# A minibinder against a bacterial ABC transporter domain-containing protein

The target is a bacterial ABC transporter domain-containing protein, possibly a single domain of it.

Target sequence: MLINCRDLNYRAWEQDRYQSESVIWDLRQLNWNVEAGERVSFIYEDEEQKQVFWRLLLNKLKPKSGLLEIQSGVLIYSDQMLWTRARGNAGLEENLKSKLFETRPWLNQRRVPLIQLYDRVGLSGRALKTPLADLPPHDQLKAWLIMLMAARVKVWLVERLFQQTQGENLKLIMEWLAGFQGAWIFFERDGQTKEEKFNSVMTSFVHLHRNGTFTEQTVNAGSGG

Starting minibinder, 88 residues: HTYIKEFDLGDMKILLIIQPDGKGNQIFSFFDKDGDKLTLLLAYKVTDKGFIVSHDRNEDLLPDETHDFLTEYHNDVYEELKDELFGR

The site includes the target's Asn59–Lys62 loop, its Leu67–Gln71 strand, the following loop at Ser72, and helical residues such as Arg55 and Arg85. The binder meets it mainly with strand 5 and helix 1.

All structures and binding outcomes here are computed rather than measured. Each mutant carries one substitution in the binder and is compared with the template, the best design so far.

## Helix 1 and strand 5

What does F69D do in the binder's helix 1?

Prediction: A large loss. Phe69 has no steady target contact, yet with Asp the model cannot place the binder reliably. Contacts do not explain this; perhaps the aromatic ring supports the binder's own fold.

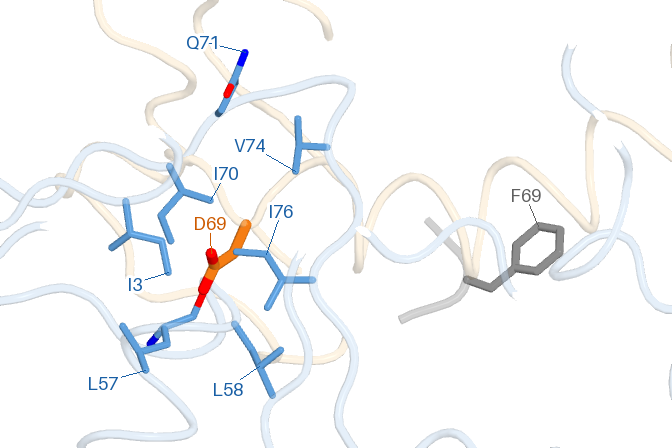
F69D overlaid on the template's pose near target Leu58, Ile70 and Val74, with the old side chain gray, the new one orange and target residues blue. Throughout, dashed lines are the polar contacts of just the one model drawn; the discussion ignores those that don't recur across predictions.

How does D56E fare on strand 5?

Prediction: A large gain, and this mutant becomes the template. Both acids form a salt bridge with target Lys62, but Glu is one carbon longer and may let the partners settle more comfortably. Binder His67 gains a hydrogen bond to the target's Leu58 backbone, while binder Phe51 loses target Met1 and binder His55 loses a backbone hydrogen bond to Lys62.

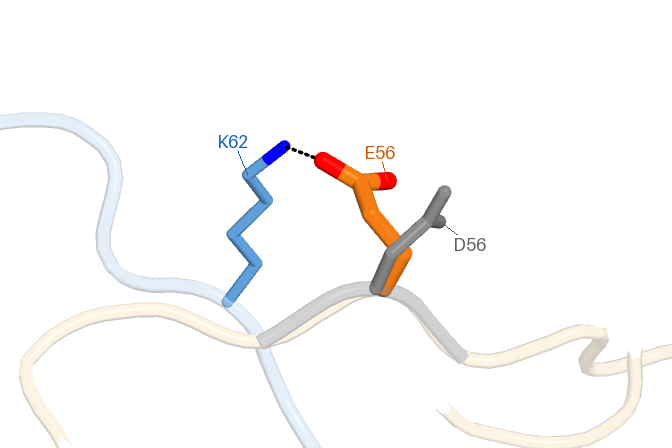
D56E beside target Lys62.

What follows from H74Q in the helix?

Prediction: The mutant is far less likely to bind, by the model. Gln keeps the hydrogen bond that His makes to target Ser72, and binder Ile52 gains contact with that serine. The His67 bond to target Leu58 disappears, but these small shifts do not clearly explain so large a drop.

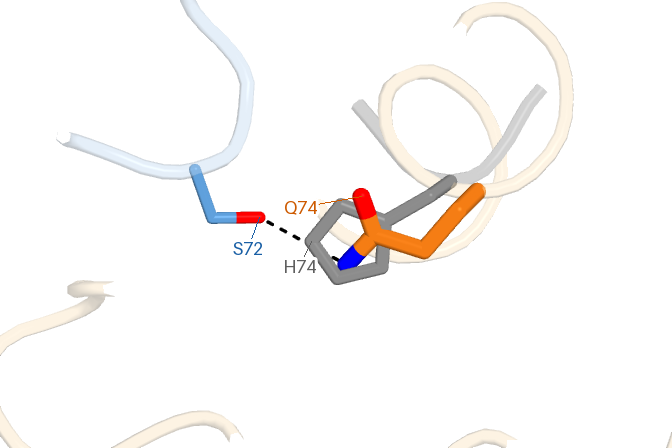
H74Q beside target Ser72.

## Facing the Asn59–Lys62 loop

Binder Arg57 lies near another positive charge, target Arg55. What does R57Y do?

Prediction: It ranks far worse. Tyr removes the charge pairing, keeps Arg's contact with target Lys60, and adds a hydrogen bond to that backbone and contact with Leu61. However, binder His55 and His67 lose their bonds to the target's Asn59 and Leu58 backbones, suggesting that the ring unsettles its neighbors.

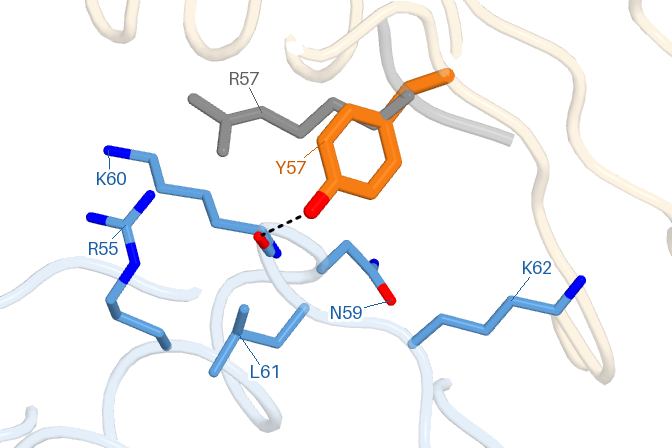
R57Y with target Arg55 and Asn59 through Lys62.

What about H55M, on the same strand?

Prediction: A much poorer predicted binder. His55 hydrogen-bonds to the target's Asn59 backbone and rests against Asn59 and Lys62. Met cannot donate that bond and only grazes Lys62. Binder Tyr44 also loses Asn59 and Glu56 loses its salt bridge, so the histidine probably anchors this region.

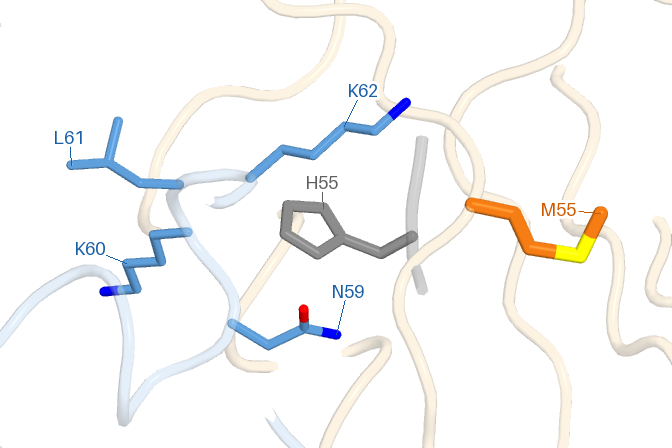
H55M with target Asn59 through Lys62.

## Helix, strand and loop side chains

How does the charge reversal E72R fare?

Prediction: A large loss. Binder Glu72 forms a salt bridge with target Arg85, hydrogen-bonds to Tyr77 and lies against Leu75. With Arg, no dependable complex emerges, plausibly because attraction to Arg85 becomes repulsion.

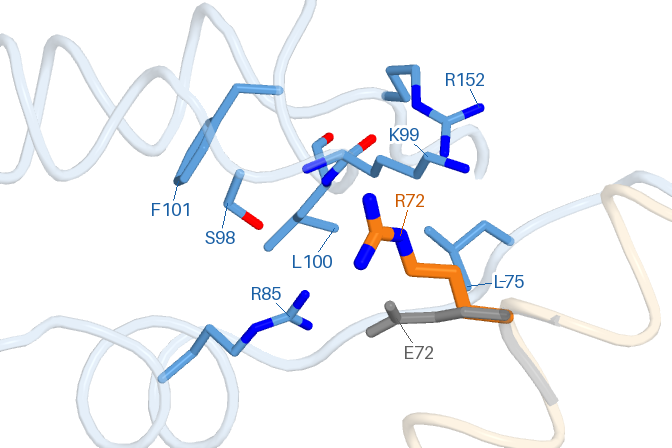
E72R overlaid on the template's pose near target Leu75, Arg85 and Arg152.

What is the effect of Y78Q, further along the helix?

Prediction: It ranks far worse. Binder Tyr78 lies against target Ser72, and with Gln the binder's position becomes uncertain. A flexible amide may be a poor replacement for the ring's broad surface.

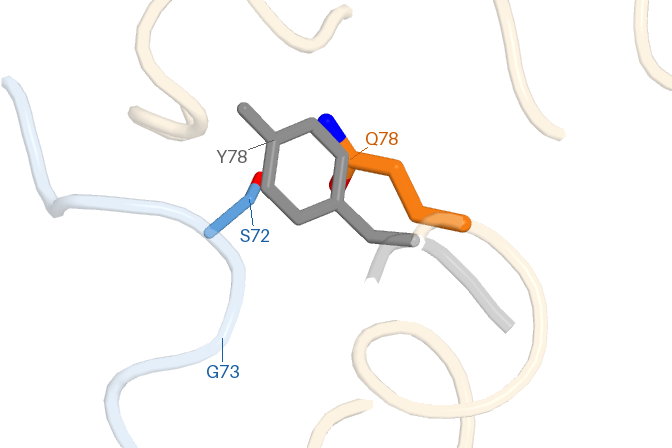
Y78Q overlaid on the template's pose beside target Ser72 and Gly73.

Back on strand 5, what does E56L do?

Prediction: The mutant is much less likely to bind, by the model, and has no reliable pose. Leu cannot form Glu's salt bridge to target Lys62. Taken with the Asp comparison, this suggests that both charge and reach matter.

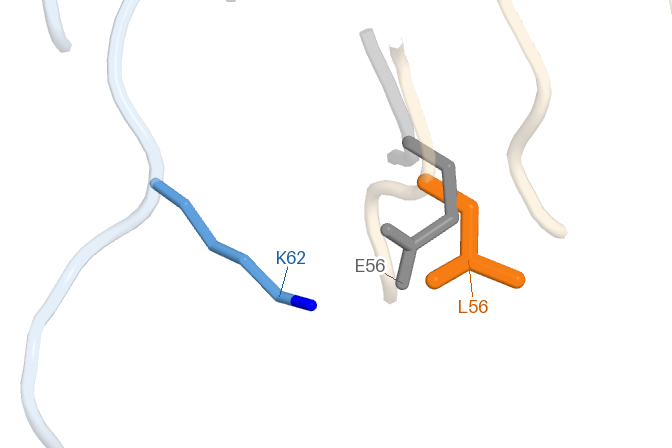
E56L overlaid on the template's pose beside target Lys62.

How does G10K, in a binder loop, compare?

Prediction: A better predicted binder, so Lys10 joins Glu56 in the template. Neither Gly nor Lys touches the target steadily, though binder Phe51 regains contact with target Met1. The contacts offer little explanation, and the effect may be indirect, through loop shape or overall charge.

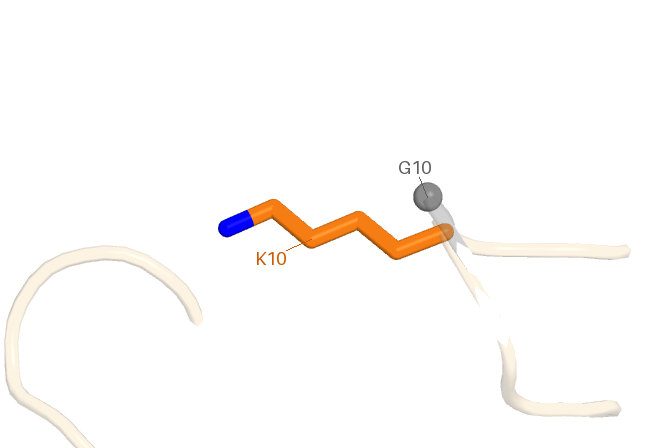
G10K, with no target residue near enough to be drawn.

## The helix face and the end of strand 5

What happens with D68M in the helix?

Prediction: It ranks worse. Binder Asp68 forms a salt bridge with target Lys60 and touches Met81. Met reaches Tyr77, Met81 and Arg85 but gives up the bridge. Binder Asp64 switches its own bridge from target Arg55 to Lys60, and His67 loses its bond to Leu58. The wider packing apparently does not repay these polar losses.

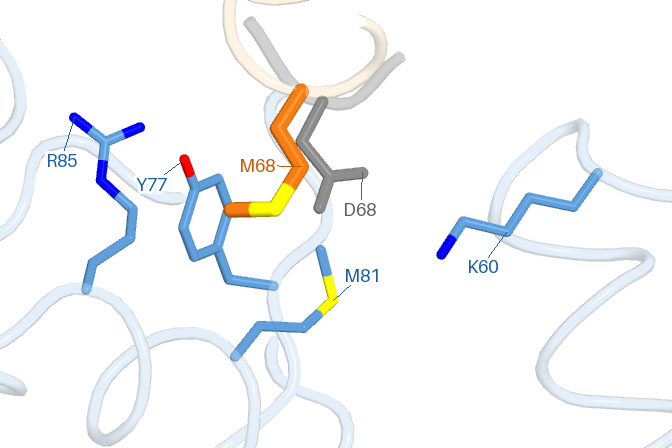
D68M with target Lys60, Tyr77, Met81 and Arg85.

And H67E, one position earlier?

Prediction: A large loss, with no trustworthy placement of the binder. His67 hydrogen-bonds to the target's Leu58 backbone and rests against Lys60. Glu might seem suited to a nearby lysine, but it cannot donate a hydrogen bond to a backbone carbonyl, which may be the histidine's role.

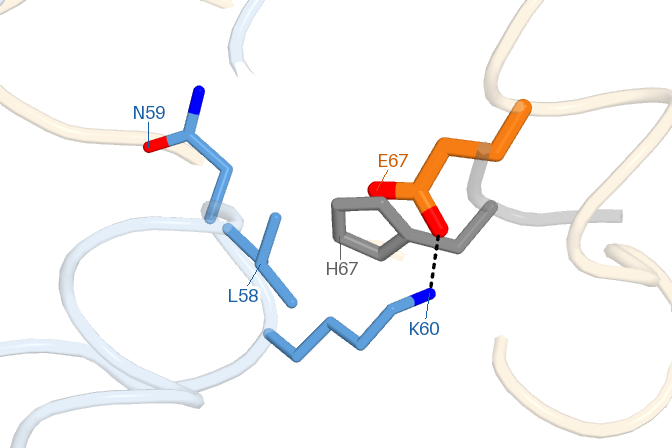
H67E with target Leu58, Asn59 and Lys60.

What does Y78D do?

Prediction: A far poorer predicted binder. Tyr's contact with target Ser72 gives way to an unresolved pose. Since Gln and Asp both have this effect, loss of the ring is a likelier cause than the added charge.

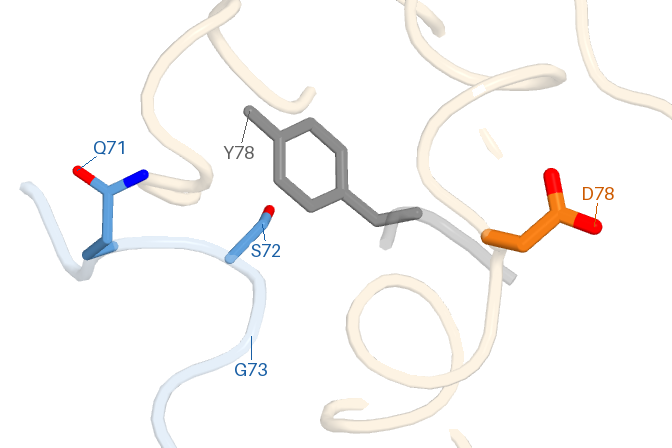
Y78D overlaid on the template's pose beside target Gln71, Ser72 and Gly73.

How does R57W fare?

Prediction: It ranks far worse. Trp extends Arg's contact with target Lys60 to Leu61 and Lys62. As with Tyr, binder His55 and His67 lose their bonds to the target's Asn59 and Leu58 backbones, although His67 now bonds to Asn59. Both rings seem to gain contact at the expense of the surrounding hydrogen bonds.

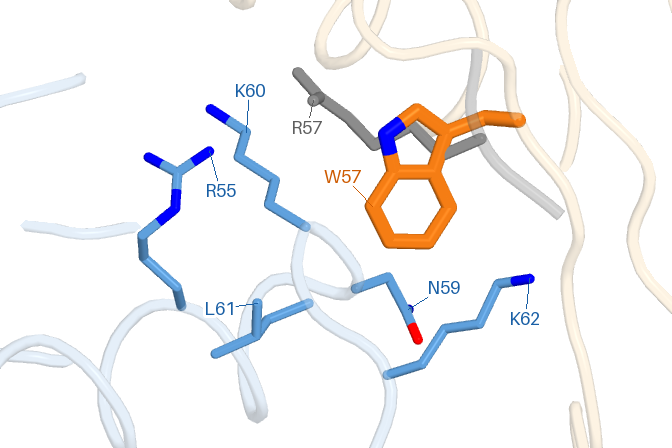
R57W with target Arg55 and Asn59 through Lys62.

## The strand pairing

What comes of G50Y, at the start of strand 5?

Prediction: The mutant is less likely to bind, by the model. Binder Gly50 pairs backbone to backbone with target Ser72. Tyr retains a hydrogen bond to Ser72 and touches Glu69, but the pairing is lost, along with binder Lys49's bond to target Gln71 and Phe51's contacts with Met1 and Glu69. Glycine's small size and flexibility probably help the backbones meet.

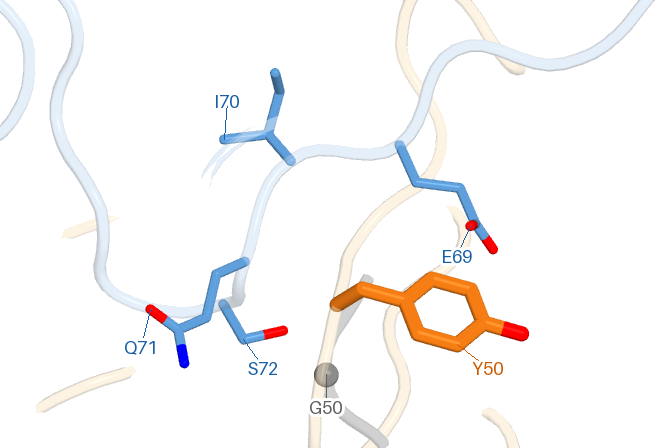
G50Y with target Glu69 through Ser72.

What does V53N do?

Prediction: A large loss. Binder Val53 rests against target Glu69, whereas Asn hydrogen-bonds to Asn59 and the Leu56 and Leu61 backbones, and pairs with Leu68. Binder Phe51 now pairs with target Ile70, while Gly50 loses its pairing with Ser72. The strand appears to slip out of its original register, which the extra bonds do not offset.

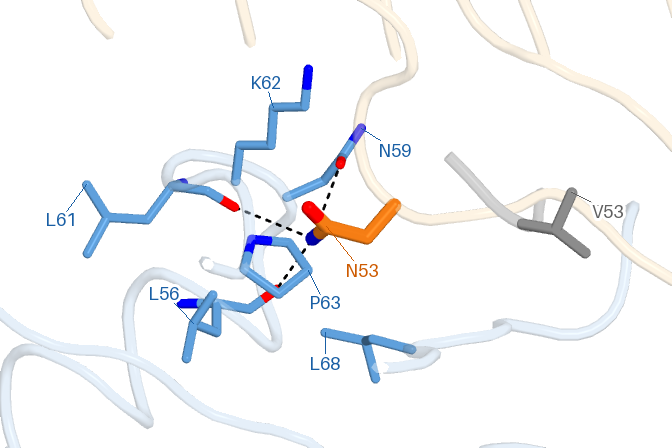
V53N, with the old binder overlaid on the new pose, among target Leu56, Asn59, Leu61 and Leu68.

What is the effect of I52V?

Prediction: It ranks far worse. Val keeps Ile's backbone pairing with target Ile70, while binder Lys49 loses its bond to target Gln71. That hardly explains the size of the drop; the missing carbon may matter for packing.

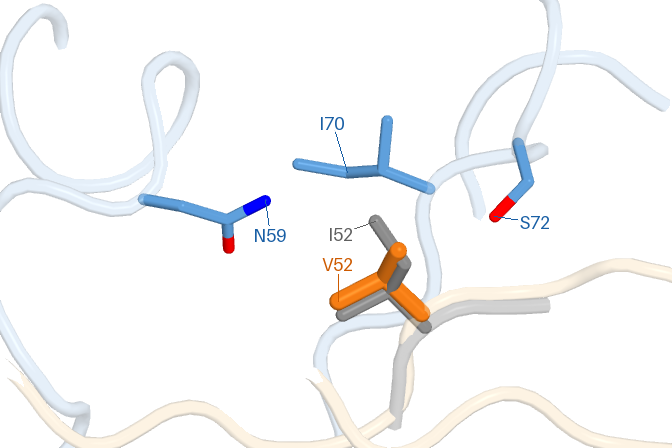
I52V with target Asn59, Ile70 and Ser72.

## The whole interface

The best design is G10K+D56E. It ranks far better than the start, and its predicted interface is confident.

Final sequence: HTYIKEFDLKDMKILLIIQPDGKGNQIFSFFDKDGDKLTLLLAYKVTDKGFIVSHERNEDLLPDETHDFLTEYHNDVYEELKDELFGR

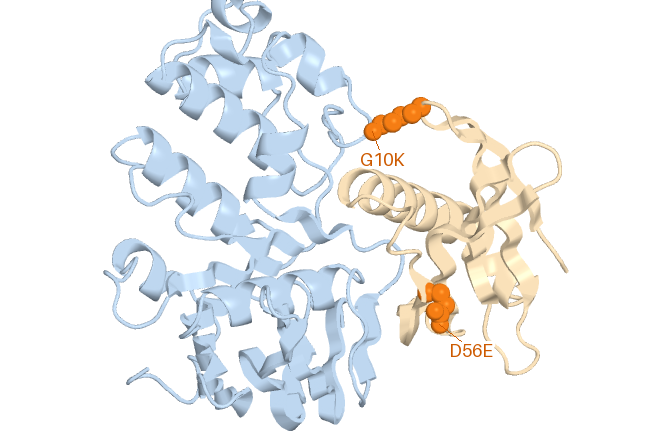
The final complex, with the target pale blue, the binder pale orange and the side chains that differ from the start as orange spheres.

The predictions favor a binder strand paired with target Ile70 and Ser72, using Gly50, Ile52 and Val53. At the target's Leu58–Lys62 stretch, they favor backbone hydrogen bonds from binder His55 and His67, with flexible Arg at 57.

The target's positive charges are best met with acids: binder Glu56 for Lys62, Asp68 for Lys60 and Glu72 for Arg85. Binder Asp64 and Asp76 also pair with target Arg55 and Arg152, though neither is tested. Near target Ser72, the model prefers binder His74 and aromatic Tyr78. It also favors Phe69 and Lys10, despite their lack of steady contacts.

The changes to avoid, by these predictions, are removing or reversing the tested acidic charges, placing rings at binder positions 50 or 57, putting polar side chains in place of Phe69 or Tyr78, and adding contacts that displace existing backbone hydrogen bonds.